Client: Which surface of the target, 2-polyprenyl-6-hydroxyphenol methylase from Pseudomonadota, does this nanobody cover?

The target sequence: MSESWDDYAPGWDSNEAVIAYADKAHQALIQVMDPAGFRVLDFGCGTGLLSERLSPSAASIVALDPAPKMIAVLENKGLSNVATITAGLDPKLAAEHPLLTPGFDLIVASSALAFVPDYVETVSLLKQLLKPGGRLIQWDWLKKQDDEGAGFSPHQIRSAMTAAGLVDCTVSTAFSVQAGGDKMDVLMGVARNN

The starting nanobody: QVQLVETGGGLVQAGGSLRLSCAASGNSISRYIAGWYRQAPGKQRELVAAIGILGVAKYADSVQGRFTISRDNAKNAVYLQMNSLTPEDTAVYFCNASVRSIRRGGELVDYWGQGTQVTVSS

Consultant: It covers an aromatic, helical stretch near the N-terminus, a tryptophan and a methionine on strands, and several loops, one mixing charged residues with glycine and alanine. Every structure and effect I describe comes from a computed model of the interface, not from measurement. Numbering is sequential along each chain, without an antibody scheme.

Client: What does A50V do in CDR2?

Consultant: It is expected to reduce affinity, so the starting sequence remains the working design. Ala50 only grazes the target's Tyr8, whereas valine rests against it, and the binder's Tyr111 gains a hydrogen bond to target Glu148. These added contacts do not explain the loss.

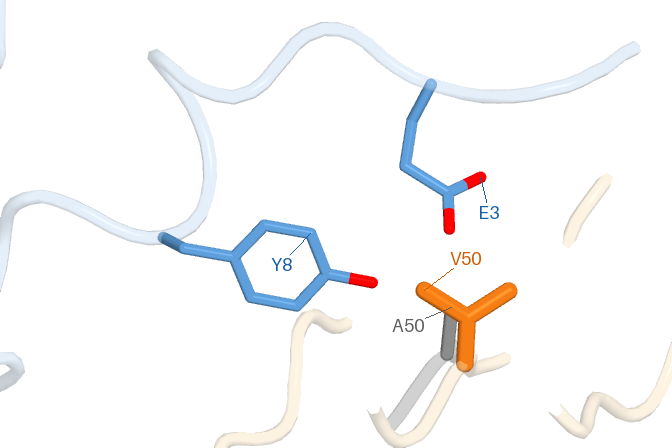
A50V with target Glu3 and Tyr8, showing the old side chain in gray, the new one in orange and target residues in blue. These views use one predicted model apiece and draw its polar contacts as dashes; the text follows the consensus of the predictions, so the two can differ.

Client: And V56K, in the same loop?

Consultant: A large drop in affinity is expected, and valine stays. Val56 lies against the target's Tyr8, Trp12 and Asn15. The variant cannot be placed reliably, so its contacts are unknown, but a long, charged side chain probably suits this aromatic patch poorly.

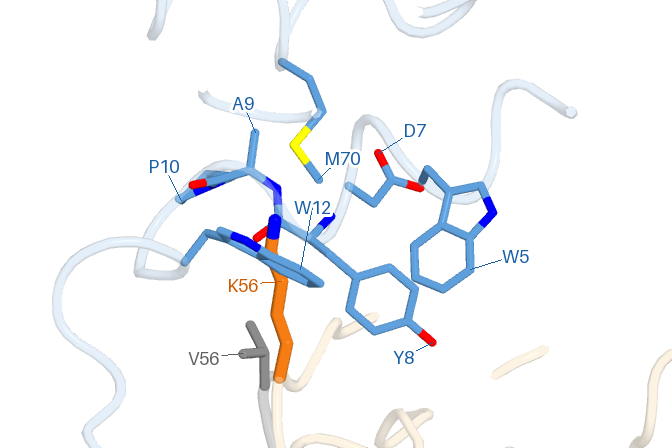
V56K laid onto the earlier design's pose, with target residues including Trp5, Asp7, Tyr8 and Trp12.

Client: How does G106A in CDR3 fare?

Consultant: Predicted affinity is about the same, so the edit is not kept. Glycine and alanine both merely brush the target's Pro117. The hydrogen bond from binder Tyr111 to target Glu148 appears here too, without evident benefit.

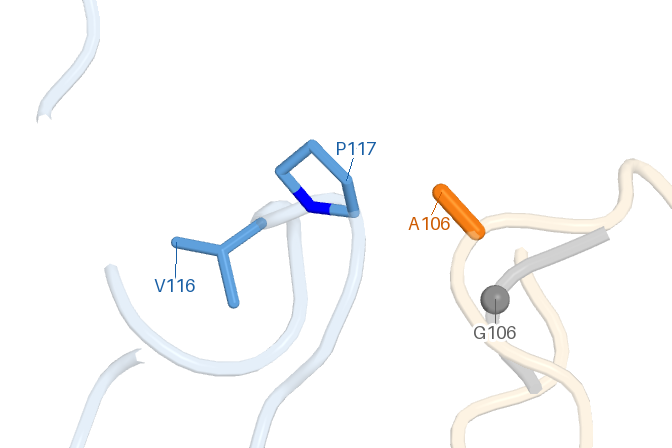
G106A with target Val116 and Pro117.

Client: What about S30P in CDR1?

Consultant: It is expected to reduce affinity sharply and is discarded. Ser30 sits against the target's Met184, while the proline variant has no trustworthy binding geometry. Proline restricts the backbone and removes its amide hydrogen, which may distort this loop.

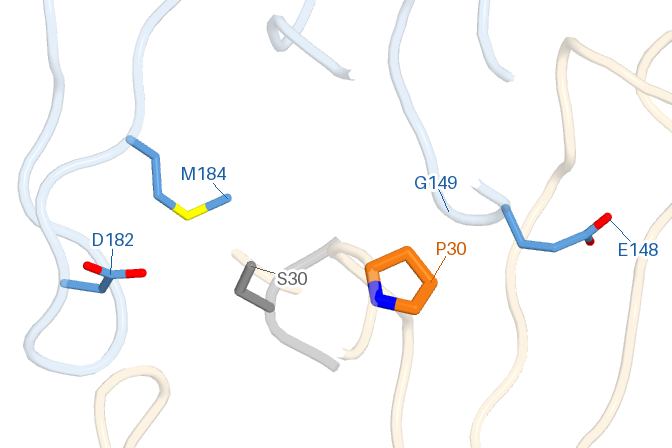
S30P superposed on the earlier design's pose, with target Glu148, Gly149, Asp182 and Met184.

Client: What happens with L54G in CDR2?

Consultant: Expected affinity falls steeply, so leucine remains. Leu54 nestles against the target's Ala17, Val18 and Trp141, and its backbone hydrogen-bonds to Asn15. The variant's placement is uncertain. Glycine presumably gives up a nonpolar link between a target helix and strand, and may also loosen the loop.

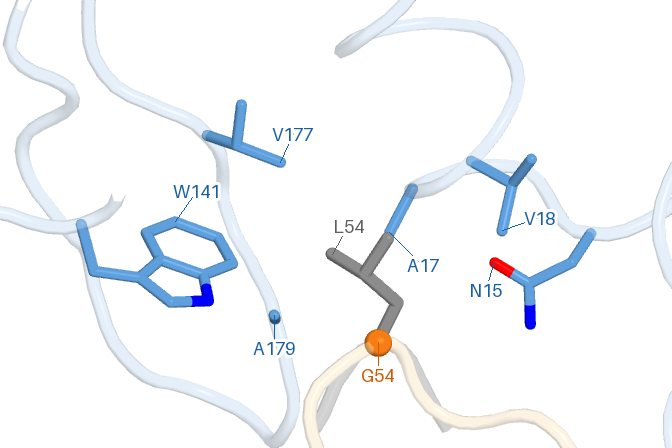
L54G laid onto the earlier design's pose, with target residues including Asn15, Ala17, Val18 and Trp141.

Client: And V99M in CDR3?

Consultant: This edit is expected to reduce affinity greatly and is left out. Val99 lies against Gly149 and Ala150 in a target loop. No dependable arrangement emerges for methionine. My inference is that a surface made largely of backbone leaves little room for a longer side chain.

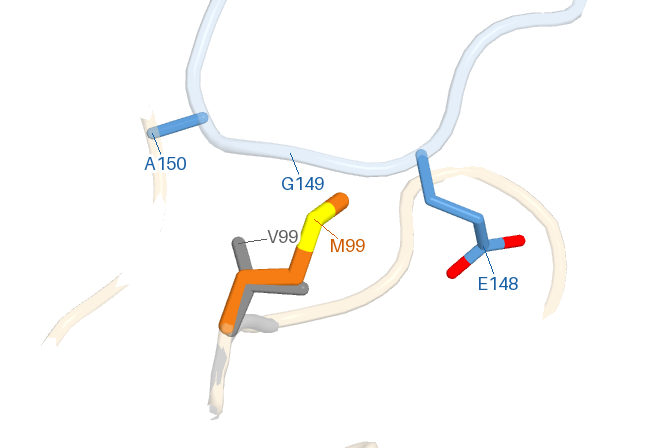
V99M superposed on the earlier design's pose, with target Glu148, Gly149 and Ala150.

Client: How does R31F in CDR1 compare?

Consultant: Lower affinity is predicted, so arginine stays. Phenylalanine preserves contact with the target's Trp141, Gly149, Ala150 and Met184, including the hydrogen bond between backbones at Ala150. It loses arginine's contact with target Lys143 and hydrogen bond to the Leu142 backbone, while binder Tyr32 loses contact with target Glu148. The site seems to reward a polar tip as well as bulk.

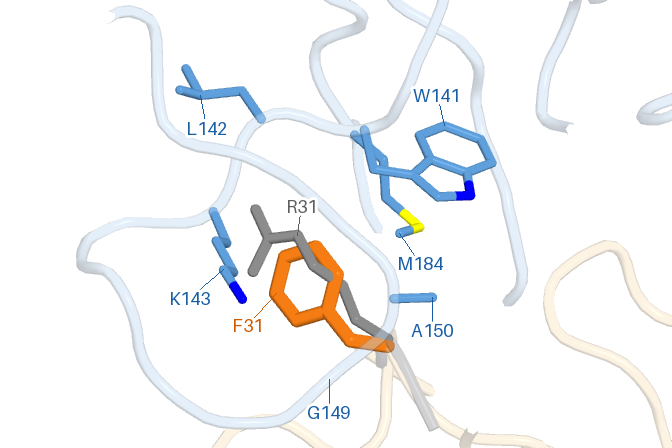
R31F with target Trp141, Leu142, Lys143, Gly149, Ala150 and Met184.

Client: What does L108I do in CDR3?

Consultant: It is expected to enhance affinity, and it enters the working design. Leu108 has no consistent partner, whereas isoleucine meets the target's Ser2. Branching closer to the backbone may present the same nonpolar bulk more usefully to the target's N-terminus.

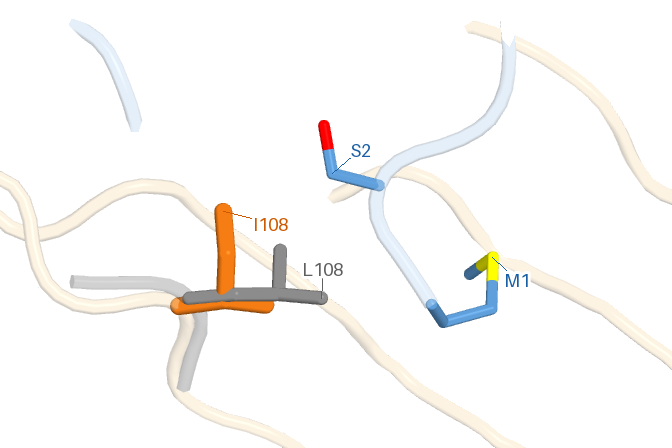
L108I with target Met1 and Ser2.

Client: And G52A in CDR2?

Consultant: Predicted affinity rises, so the working design now carries G52A alongside L108I. Glycine hardly reaches the target's Tyr8, but alanine settles against it. The binder's Lys58 also gains a hydrogen bond to the backbone of target Ser4. The methyl group probably fills a small gap and may steady the loop.

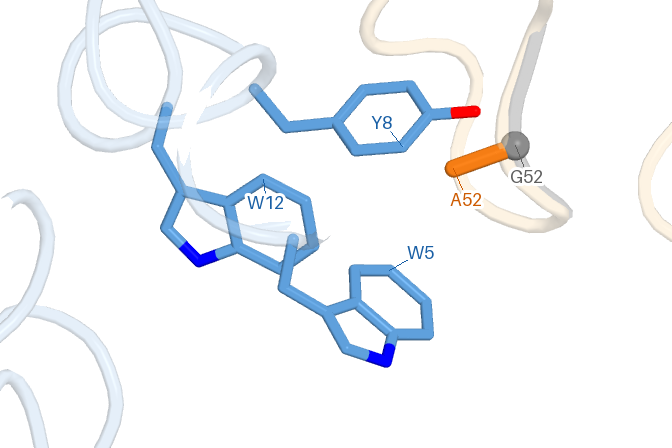
G52A with target Trp5, Tyr8 and Trp12.

Client: What about A52F at that same position?

Consultant: That is expected to reduce affinity, and alanine is retained. Phenylalanine keeps the contact with target Tyr8 and adds Trp5, Trp12 and Phe115, while binder Val99 picks up target Glu148. The extra contacts do not account for the decline, though the ring may crowd a space better sized for a methyl group.

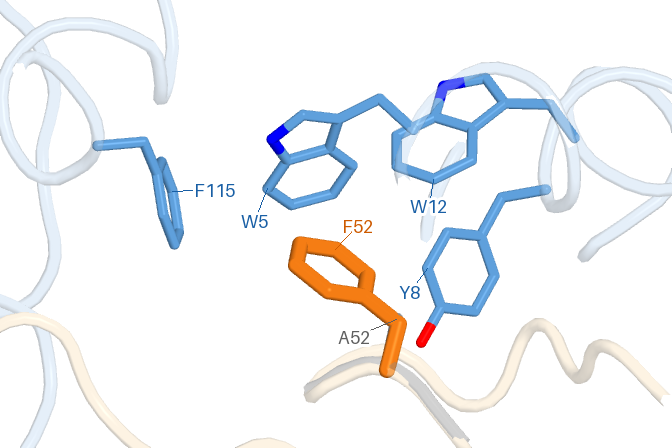
A52F with target Trp5, Tyr8, Trp12 and Phe115.

Client: How does L54F fare?

Consultant: Little change in affinity is expected, so Leu54 stays. Phenylalanine keeps leucine's contacts with the target's Ala17, Val18, Tyr21 and Trp141, adding Trp12, Ser111 and a backbone hydrogen bond to Asn15. Binder Arg31 also gains a hydrogen bond to the backbone of target Leu142. Taken with L54G, this suggests the site needs a substantial hydrophobic group and that leucine is enough.

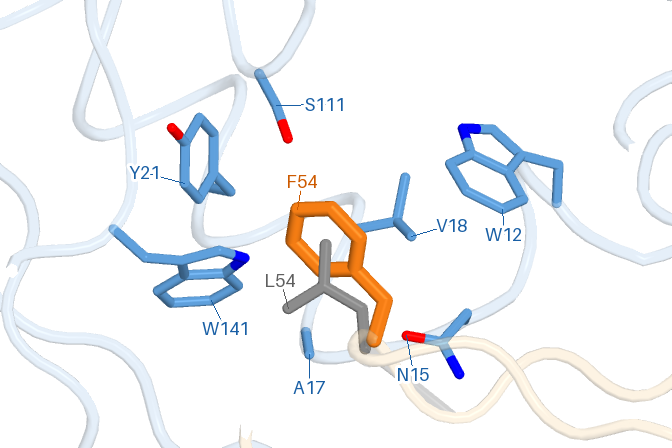
L54F with target Trp12, Asn15, Ala17, Val18, Tyr21, Ser111 and Trp141.

Client: And V56L?

Consultant: The prediction is for reduced affinity, so this variant is set aside. Leucine still meets the target's Trp12 and Asn15 but loses Tyr8. Meanwhile binder Lys58 trades its hydrogen bond to target Ser4 for a salt bridge with Asp7. Since lysine and leucine both fall short at position 56, valine's compact shape probably matters as well as its nonpolar character.

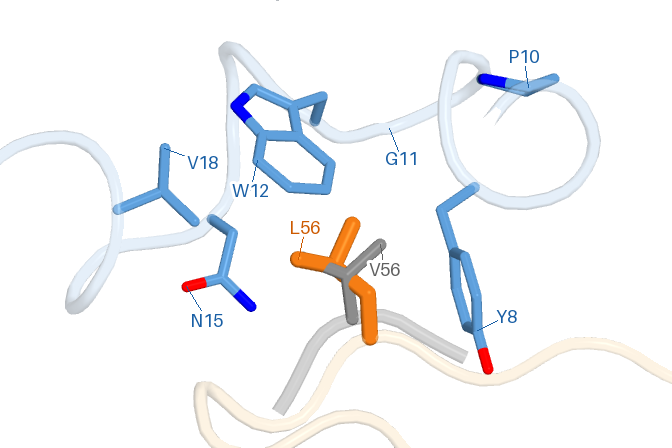
V56L with target residues including Tyr8, Gly11, Trp12 and Asn15.

Client: What does K58R do in CDR2?

Consultant: It leaves expected affinity essentially unchanged and is not adopted. Both side chains lie along the target's Asp7 and Tyr8. Arginine exchanges the hydrogen bond to the Ser4 backbone for a salt bridge with Asp7, and binder Val56 gains contact with target Gly11. The gains and the loss may roughly cancel.

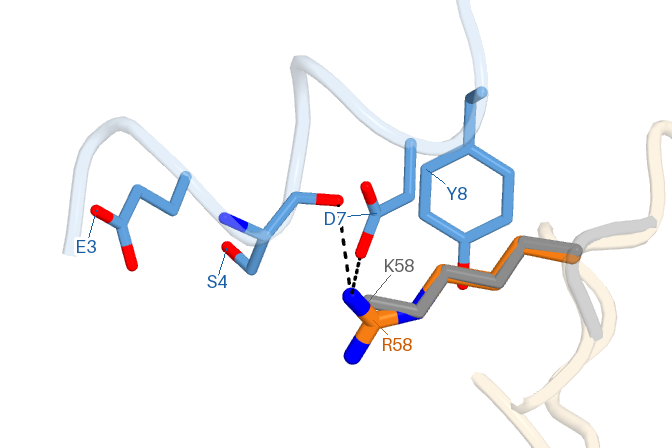
K58R with target Glu3, Ser4, Asp7 and Tyr8.

Client: What about D110H in CDR3?

Consultant: Affinity is predicted to hold steady, and aspartate remains. Asp110 hydrogen-bonds to the backbone of the target's Met1, while histidine finds no lasting contact. A bond to a chain end, which is often mobile and exposed to water, may be worth little.

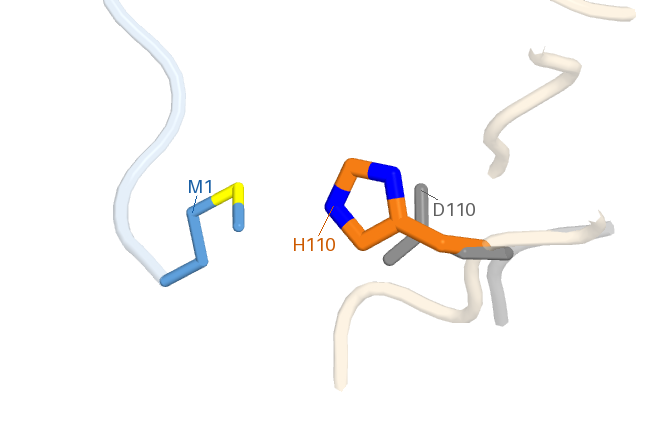
D110H with target Met1.

Client: And R103D, also in CDR3?

Consultant: This edit is expected to enhance affinity, and it joins L108I and G52A in the working design. Arg103 forms a salt bridge with the target's Glu148 but sits near the positive charge of Lys143. Aspartate pairs with that lysine instead and hydrogen-bonds to target Gln156. Reversing the charge plausibly turns a repulsion into an attraction, outweighing the lost bridge.

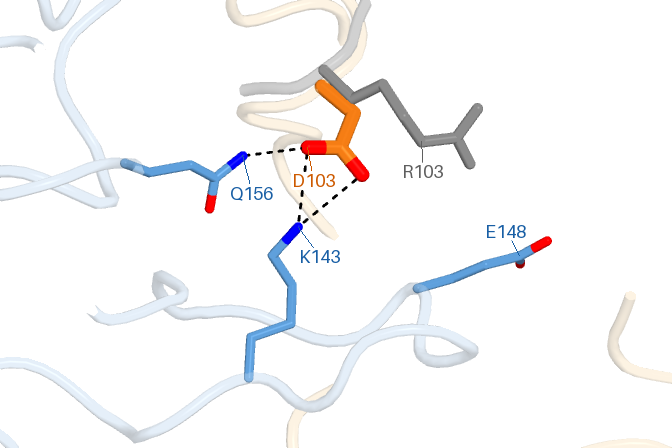
R103D with target Lys143, Glu148 and Gln156.

Client: How does Y111F in that loop compare?

Consultant: No appreciable shift in affinity is expected, so tyrosine stays. Removing its hydroxyl removes the hydrogen bond to the target's Glu148, leaving only a glancing contact. That bond apparently contributes little, perhaps because water can replace it.

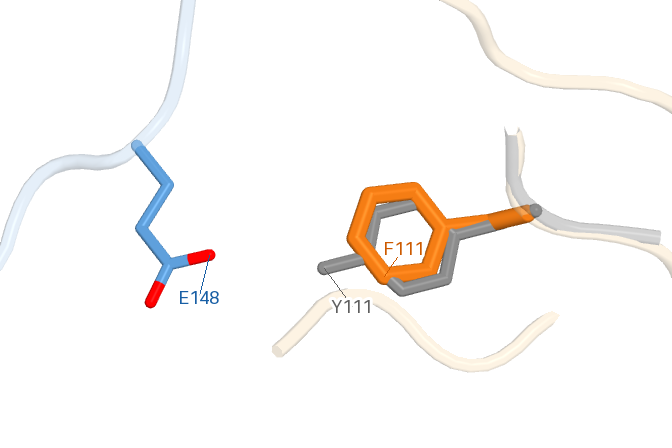
Y111F with target Glu148.

Client: What happens with R100H in CDR3?

Consultant: Modelled affinity is much the same, and Arg100 is kept. Arginine rests against the target's Phe115 and Val116 and hydrogen-bonds to the Phe115 backbone. Histidine touches both plus Ala114, bonding instead to the backbones of Ala114 and Val116, while binder Ile102 gains contact with target Tyr119. This stretch seems to accept either arrangement.

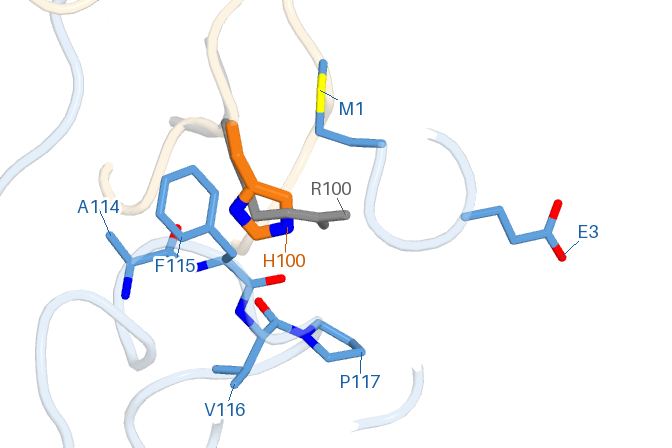
R100H with target residues including Ala114, Phe115, Val116 and Pro117.

Client: Which design comes out best overall?

Consultant: The one carrying G52A, R103D and L108I, which together are expected to enhance affinity greatly over the start. Ile108's contact with target Ser2 is not a steady feature of this final complex, so the reason for its benefit remains uncertain.

The final sequence: QVQLVETGGGLVQAGGSLRLSCAASGNSISRYIAGWYRQAPGKQRELVAAIAILGVAKYADSVQGRFTISRDNAKNAVYLQMNSLTPEDTAVYFCNASVRSIDRGGEIVDYWGQGTQVTVSS

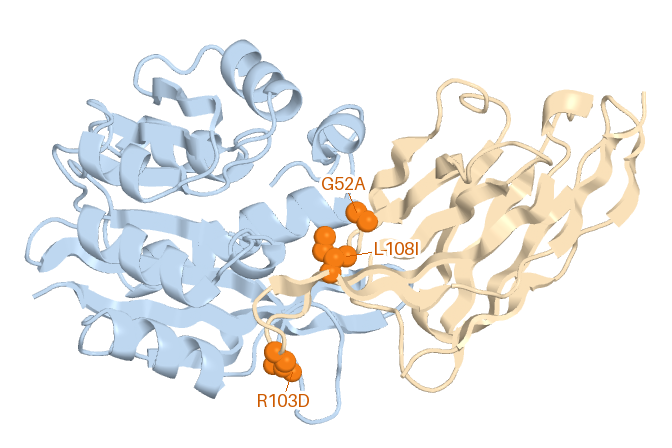
The whole final complex, with the target in pale blue, the binder in pale orange and side chains that differ from the start as orange spheres.

Client: So what does this target want from a binder?

Consultant: The predictions favor closely sized nonpolar side chains in CDR2: alanine at 52 against the target's Tyr8, valine at 56 beside Tyr8 and Trp12, and leucine or phenylalanine at 54 against Val18 and Trp141. Along the target loop that includes Lys143 and Ala150, they favor arginine at binder position 31, compact valine at 99, and aspartate at 103 facing the lysine. Isoleucine is preferred to leucine at 108, while binder positions 58, 100, 106, 110 and 111 tolerate the alternatives described.

They argue against proline at 30, glycine at 54, lysine at 56 and methionine at 99 most strongly, and also against phenylalanine at 31 or 52, valine at 50 and leucine at 56. On this surface, predicted affinity seems to follow matching size and charge more closely than added contact.